# Side-chain swaps in a minibinder against a PA2169 family protein

The target is a PA2169 family four-helix-bundle protein from Hymenobacter.

Target sequence: MKAKLSEFSQQRAQFAADLHQHAQQFGINPEQEGTVEGALTDAAAALHRGWINIKSAVTGQDAPAILGECETGDSTALSSYEAALRSKELPVEARNVIQKQHGKILSTKNWITQHKGS

Starting binder sequence: MSEKEIIEEIAKEFAKLSPEELDKKVKELKDFLTKEIDKRIEKVTKDEEKIELLKLGRDYFVNNFLIQVLIGVIILIIKILKSNN

Computed backbone of the complex, before any changes:
């Protein structure tokens, strides 16, 4: 259980790093500065719900509950990948990265579904 | 606001940033989420095995959140580039 969650967590950290690097390669807005104050406020709202789910899955329930939360998160992430892959404007490099990551997340979700007990 | 809407709004803000500012702000967002969850973990339990599981859940949530933001950023930047060409 913990070994698999650690493996999946490392996978996601690497995927985030890869996407971050590609976003920087495409970022070309030298004359515009965005604000992030709204972003942190919005993130705090999402964090509150994510925290409640993580806490409930670990402190008040058995191990299958944490896998259910991971499965839900994977489904949401896969939706973002699939939306991106529908864009015909996606450059080949970005498309290849996103497509590869999508396949690996799908494999991880399928493993979780088989092992969460439902 | 739904989590999807939150992610989309953050991606819109981040897509406007220079590459250097984007790097800084992604790190700030990751640190913010991580630190806020760590504060909450400290209040819930002293059990080392539960802390370890909570931190794994933290990393899973934070990195999935960042992934979704960054995909949104990439798509928005590409749309901007296409509208200029």
């Amino acid at each position: 259980m913990k070994a698999k969650l650690s493996e999946f967590s490392q996978q996601r950290a690497q995927f985030a790093a890869d996407l971050h690097q590609h976003a920087q390669q495409f970022g070309i807005n030298p004359e515009q500065e965005g604000t992030v104050e709204g972003a942190l406020t919005d993130a705090a709202a999402a964090l509150h719900r994510g925290w409640i789910n993580i806490k409930s899955a670990v402190t008040g329930q058995d191990a299958p509950a944490i896998l259910g939360e991971c499965e839900t998160g994977d489904s949401t992430a896969l939706s973002s990948y699939e939306a991106a892959l529908r864009s015909k404007e996606l450059p080949v490099e970005a498309r290849n990265v996103i497509q590869k990551q999508h396949g690996k997340i799908l494999s991880t979700k399928n493993w979780i579904t088989q092992h969460k007990g439902s | 606001m739904s989590e999807k809407e939150i992610i989309e709004e953050i991606a819109k803000e981040f897509a406007k940033l220079s590459p250097e500012e984007l790097d800084k702000k992604v790190k700030e967002l990751k640190d913010f989420l991580t630190k806020e969850i760590d504060k909450r973990i400290e209040k819930v339990t002293k059990d080392e095995e539960k802390i370890e599981l909570l931190k794994l859940g933290r990393d899973y949530f934070v990195n999935n959140f960042l992934i979704q933001v960054l995909i949104g950023v990439i798509i928005l930047i590409i749309k901007i580039l296409k509208s200029n060409n």

Every structure and outcome here is computed rather than measured, so effects on binding are at best educated guesses.

## Leu17 to Thr, Val44 to Phe and Leu54 to Tyr

With these three binder swaps, the variant ranks about level with the start. Phe44 adds a contact with target Val58, and Tyr54 reaches target Asp62 and Ile66, while loop position 17 stays peripheral. Bigger side chains touch more surface without a net benefit, so the starting design stays.

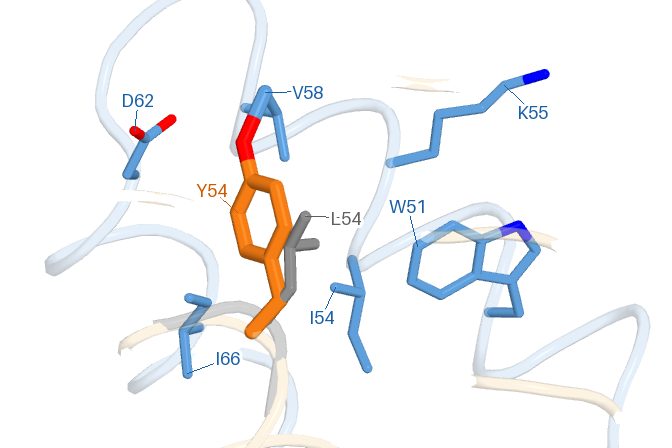
Leu54 to Tyr, with the old side chain gray, the new one orange, and target residues including Val58, Asp62 and Ile66 blue. In every panel, a dashed line is a polar contact in that particular model; a bond that most other predictions lack is treated as absent in the text.

## Val44 to Lys, Phe65 to Leu and Ile71 to Leu

Predicted binding is essentially unchanged. Lys44 rests against target Lys55 as valine did. Leu65 nearly loses target Ala46, whereas Leu71 keeps its neighbors and adds target Ile98. A small loss may offset a small gain, and none of the swaps is kept.

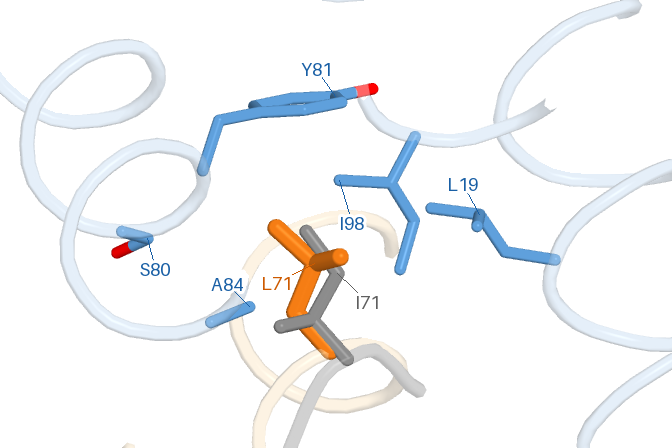
Ile71 to Leu among target Leu19, Ser80, Tyr81 and Ile98.

## Met1 to Trp, Leu56 to Gln and Gln68 to Leu

This variant ranks far worse than the start. Trp1 preserves the backbone hydrogen bond to target Arg49, Gln56 adds hydrogen bonds to target Lys2 and Ser9, and Leu68 still meets target Thr76 and Ala77. Binder Tyr60 loses its packing against target Asp74, but the contacts do not clearly explain so large a drop.

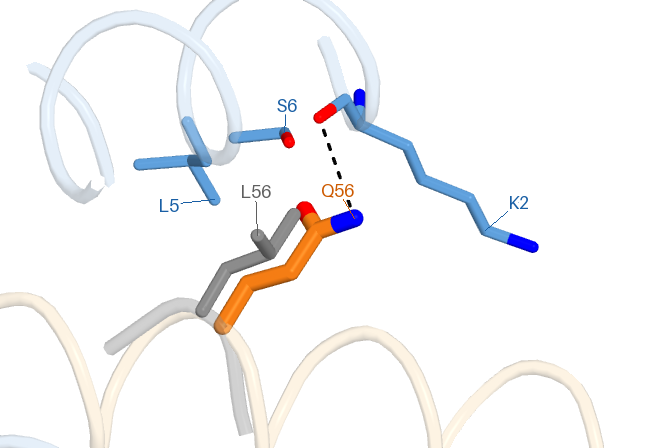
Leu56 to Gln beside target Lys2, Leu5 and Ser6.

## Glu49 to Asp and Ile78 to Met

The ranking hardly moves, and the start remains the best design so far. Asp49, shorter but still negative, maintains the salt bridge to target Lys2. Met78 trades target Leu90 for Phe26, apparently an even exchange of hydrophobic partners.

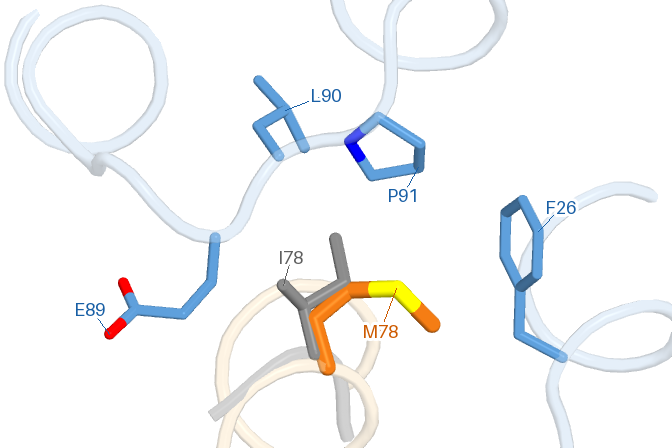
Ile78 to Met near target Phe26, Glu89, Leu90 and Pro91.

## Glu13 to Tyr, Leu33 to Val and Ile71 to Val

Together these leave predicted binding about where it was, and they are set aside. Tyr13 spreads over target Gly34, Thr35, Val36 and Ala39, a stretch that glutamate only grazed. Both valines give up reach, with Val33 losing target Ala43 and Val71 losing target Ser80, which could mask a benefit from the tyrosine.

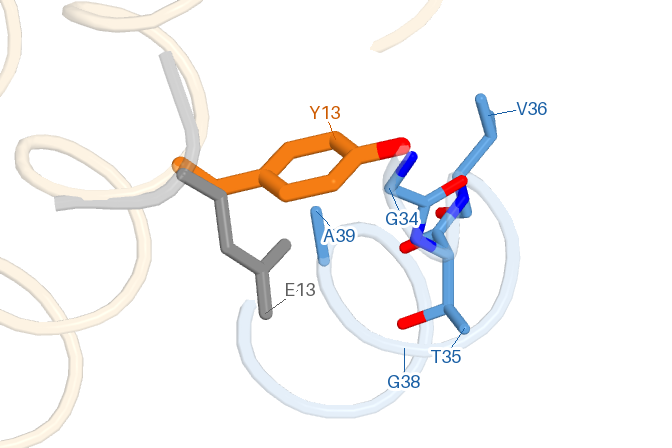
Glu13 to Tyr alongside target Gly34, Thr35, Val36 and Ala39.

## Ile6 to Ser, Leu22 to His and Asp23 to Pro

Predicted binding is much weaker. In the binder's first helix, Ile6 lay against target Asp42, Ala45 and Ala46, and the small, polar serine holds none of them. His22 and Pro23 both touch target His20, though proline may also disturb the second helix. Any of the three could contribute.

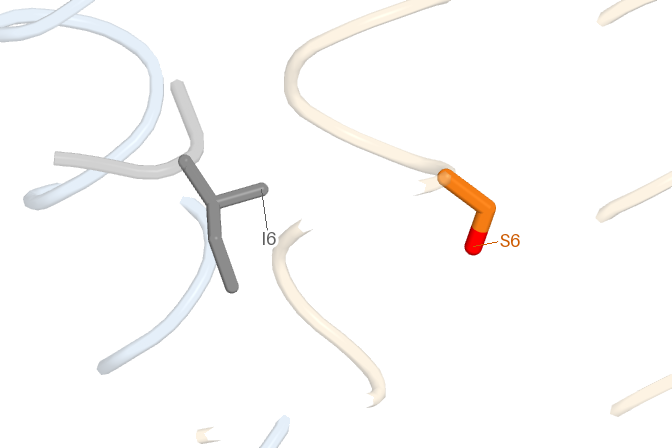
Ile6 to Ser, with the old binder laid onto the new pose and no target residue near enough to draw.

## Glu52 to Lys and Ile78 to Phe

The pair ranks better and becomes the best design so far. Late in the third helix, Phe78 keeps isoleucine's contacts with target Glu89, Leu90 and Pro91 and adds Phe26. Lys52 gives up the salt bridge to target Lys2. An aromatic ring spanning this largely hydrophobic patch is the likelier source of the gain, although the swaps are not tested separately.

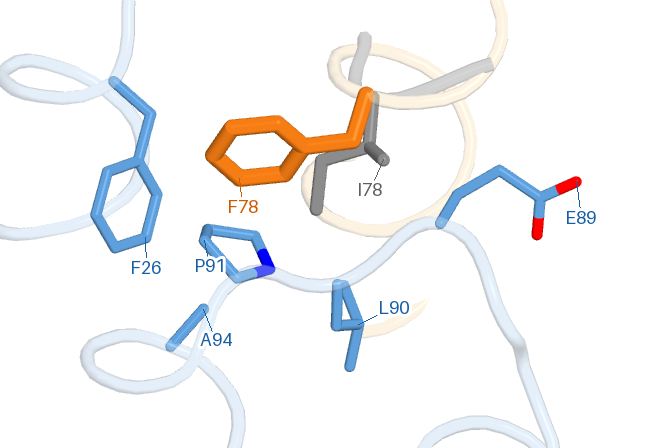
Ile78 to Phe among target Phe26, Glu89, Leu90 and Pro91.

## Gln68 to Ala, Leu70 to Glu and Phe78 to Trp

Against the new best design, this variant ranks worse. Ala68 loses target Thr76 and Ala77. Glu70 gains a hydrogen bond to target His20 but puts a charge beside the target's hydrophobic Leu19, which may be costly. Trp78 finds no partners beyond those phenylalanine already had.

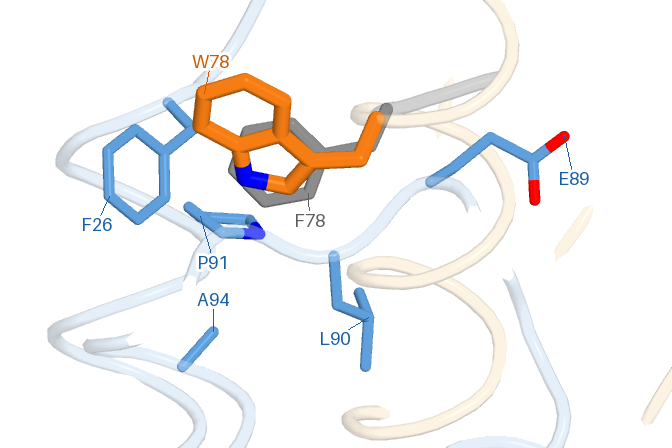
Phe78 to Trp with target Phe26, Glu89, Leu90 and Pro91.

## Lys16 to Gly, Asn63 to Ser and Leu81 to Lys

Predicted binding is stronger, and all three swaps carry forward. Leu81 only brushed target Phe26, whereas Lys81 hydrogen-bonds to that residue's backbone and lies against target Ile28. Lysine may suit this spot because it combines a hydrocarbon stem with a polar tip. Ser63 retains target Arg12 but loses Ala13 and Ala16, and position 16 remains marginal. Each swap's share is unknown.

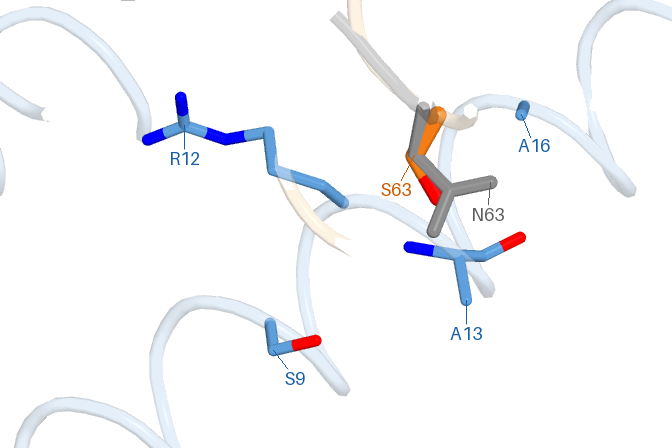
Asn63 to Ser facing target Ser9, Arg12, Ala13 and Ala16.

## Ser18 to Ile, Leu29 to Val and Gln68 to Leu

This combination ranks far worse. Ile18 settles against target Pro30, Val29 makes little contact, much like leucine before it, and Leu68 keeps glutamine's partners. The binder's second helix loses contacts with target Ala23, Gln24 and Gly27. Leu68 has now appeared in two steep declines, which makes it suspect even though its contacts offer no reason.

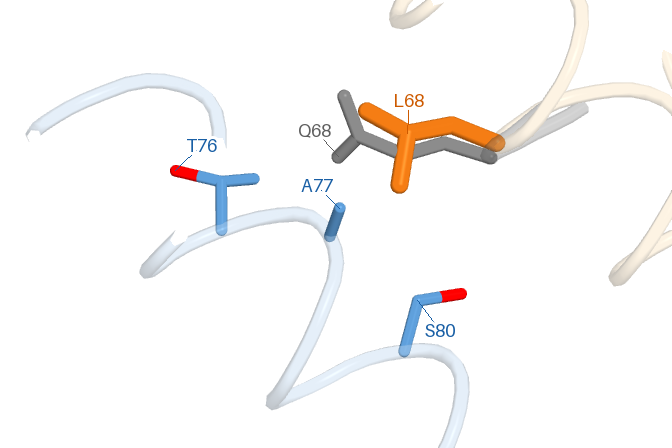
Gln68 to Leu next to target Thr76, Ala77 and Ser80.

## Glu13 to Lys and Phe78 to Ile

Weaker predicted binding follows these swaps. Lys13 gains a salt bridge to target Asp42 and a hydrogen bond to the backbone of target Glu37. Ile78 picks up target Leu90 but loses Phe26. The result supports the inference that phenylalanine is useful at 78, and shows that new polar bonds need not improve a design.

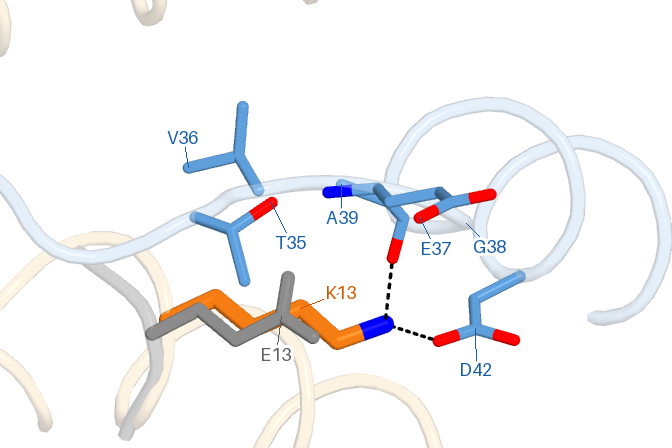
Glu13 to Lys near target Val36, Glu37, Ala39 and Asp42.

## Lys52 to Glu, Gly57 to Met and Gln68 to Pro

This variant ranks better and takes over as the best design so far. Met57 reaches target Ile54, Ile66 and Cys70, plausibly filling a hydrophobic space that glycine left empty. Glu52 restores the salt bridge to target Lys2. Pro68 exchanges target Thr76 and Ala77 for Ser80. Proline usually strains a helix, and whether it helps here or is merely tolerated is unresolved.

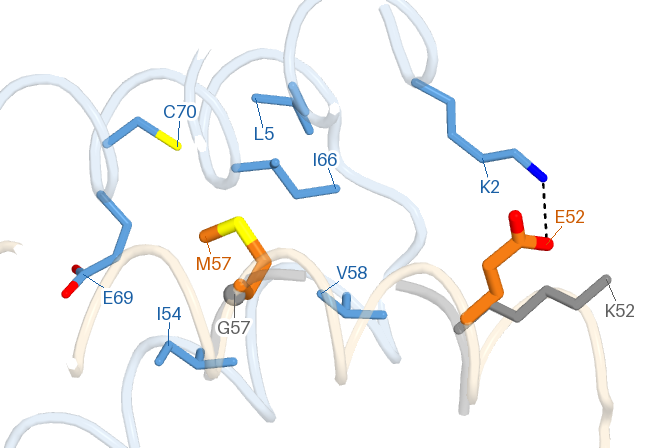
Gly57 to Met and Lys52 to Glu with target Lys2, Ile54, Ile66 and Cys70.

## Met1 to Gly, Leu53 to Phe and Ile77 to Arg

Predicted binding weakens sharply. Phe53 touches more of the target than leucine did, and Arg77 hydrogen-bonds to the target backbone at Ala23 and Phe26. However, Gly1 loses the bond to target Arg49, and binder Gly16 and Ser18 lose theirs to target Gly34 and Glu33. The local gains may come at the expense of fit elsewhere.

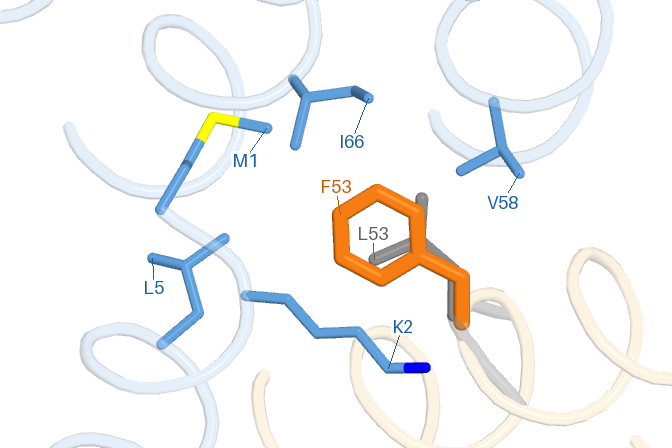
Leu53 to Phe among target Met1, Lys2, Leu5, Val58 and Ile66.

## Ser2 to Gly, Ile6 to Thr and Phe65 to Asp

The result ranks far worse than the best design so far. Thr6 lets go of target Asp42 and Ala46, and Asp65 lets go of target Ala43 and Ala46, while position 2 stays at the fringe. This alanine-rich target helix probably needs nonpolar cover, since its methyl groups offer nothing to a hydroxyl or a charge.

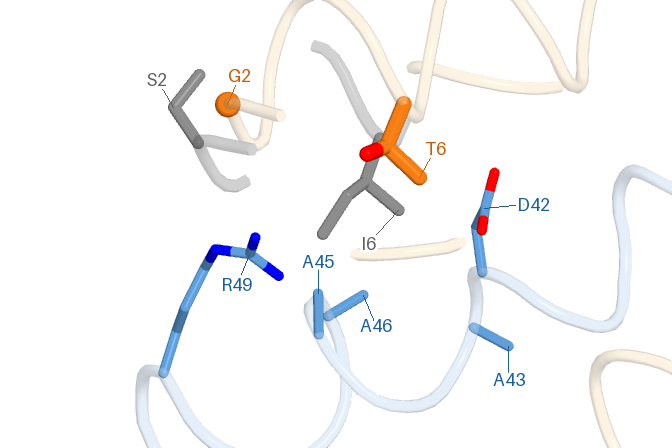
Ile6 to Thr and Ser2 to Gly opposite target Asp42, Ala46 and Arg49.

## Arg40 to Asp and Leu70 to Ile

Here too, predicted binding is far weaker. In the second helix, the long Arg40 lay across target Leu47 and Trp51. Asp40 instead hydrogen-bonds to that tryptophan and forms a salt bridge with target Lys55. Ile70 keeps target Leu19 and His20, but the binder shifts as a whole and its Ile6 loses contact. Arginine's length may help seat the binder.

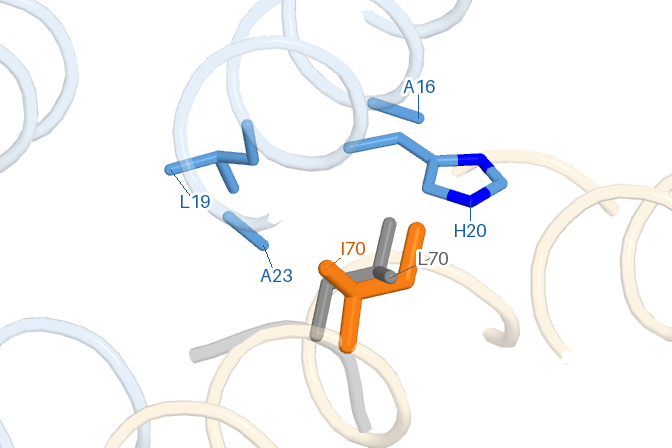
Leu70 to Ile beside target Ala16, Leu19, His20 and Ala23.

## Ile6 to Val, Arg40 to Gln and Met57 to Gly

Shortening these three side chains gives a much worse ranking. Val6 keeps isoleucine's partners, but Gln40 loses target Leu47, and Gly57 leaves target Ile54 and Cys70 while scarcely reaching Ile66. This fits a role for long side chains at 40 and 57, without showing which matters more.

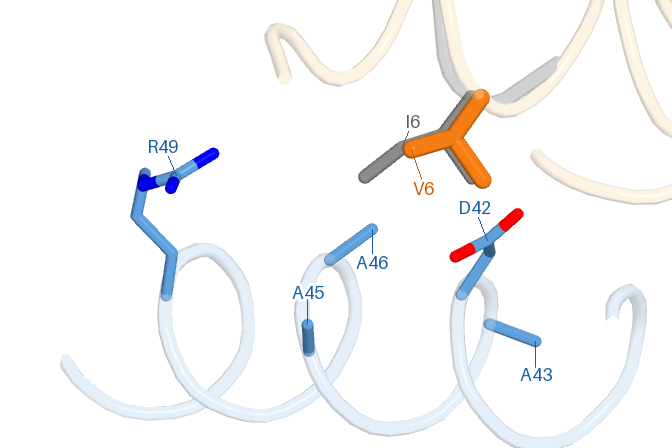
Ile6 to Val facing target Asp42, Ala45 and Ala46.

## Gly16 to Leu and Leu33 to Arg

Binding is predicted to be much weaker. Leu16 loses the backbone hydrogen bond to target Gly34, perhaps because glycine allowed a closer approach, and nearby binder Ser18 parts from target Glu33. Arg33 hydrogen-bonds to the backbone of target Ala43, but it brings a charged side chain against target Leu47, where leucine was a natural match.

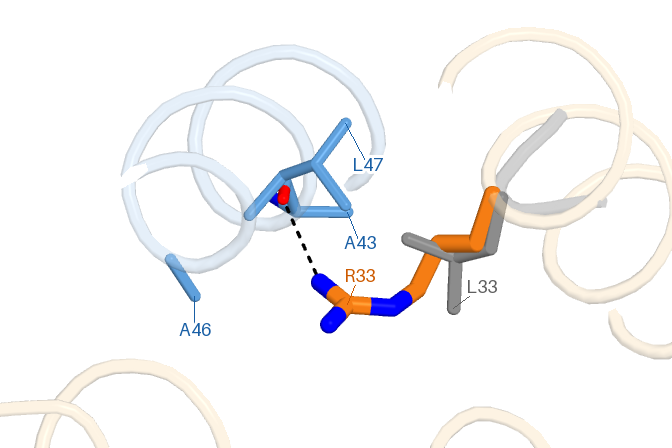
Leu33 to Arg near target Ala43, Ala46 and Leu47.

## Leu56 to Glu, Asp59 to Tyr and Ile77 to Glu

This set ranks far worse. Glu56 adds a hydrogen bond to target Ser9, and Tyr59 covers target Ser9 and Ala13, but Glu77 loses target Gly27. The bond between binder Gly16 and target Gly34 also disappears. Putting acids in two formerly hydrophobic positions may cost more than the new contacts return.

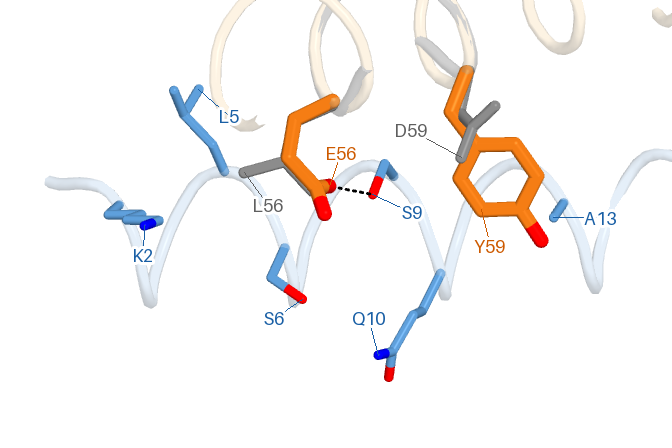
Leu56 to Glu and Asp59 to Tyr along target Ser6, Ser9 and Ala13.

## The resulting design

The overall best is the variant that introduces Met57 and Pro68. It ranks far better than the start, and its interface is predicted with confidence. It carries Lys16 to Gly, Gly57 to Met, Asn63 to Ser, Gln68 to Pro, Ile78 to Phe and Leu81 to Lys, with position 52 back at its original glutamate.

Final binder sequence: MSEKEIIEEIAKEFAGLSPEELDKKVKELKDFLTKEIDKRIEKVTKDEEKIELLKLMRDYFVSNFLIPVLIGVIILIFKIKKSNN

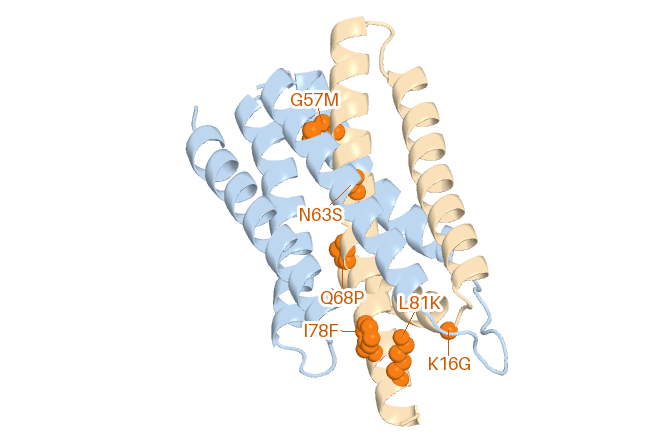
The whole final complex, with the target pale blue, the binder pale orange, and side chains that differ from the start as orange spheres.

## What this target wants from a binder

The predictions favor hydrophobic side chains sized to each patch, although swaps always come in groups, so individual roles remain inferences. The best-supported choices are methionine at binder position 57, against target Ile54, Ile66 and Cys70, and phenylalanine at 78, between target Phe26 and Pro91. Nonpolar Ile6, Leu33 and Phe65 cover the target helix around Ala43 and Ala46, and the long Arg40 lies over target Leu47 and Trp51.

Among polar contacts, the favored design has Gly16 and Ser18 bonded to target Gly34 and Glu33, and Lys81 bonded to the backbone of target Phe26. Binder Tyr60 and Asn64 hydrogen-bond to target Arg12 and Asp74, but are never varied. The salt bridge at binder position 52 seems optional, since improvements accompany both its loss and its return.

The predictions disfavor variants with small or polar residues at binder position 6, acids at 40, 56, 65, 70 or 77, arginine at 33, or leucine at 68. They also caution against adding bulk or hydrogen bonds at one spot while established contacts elsewhere come apart.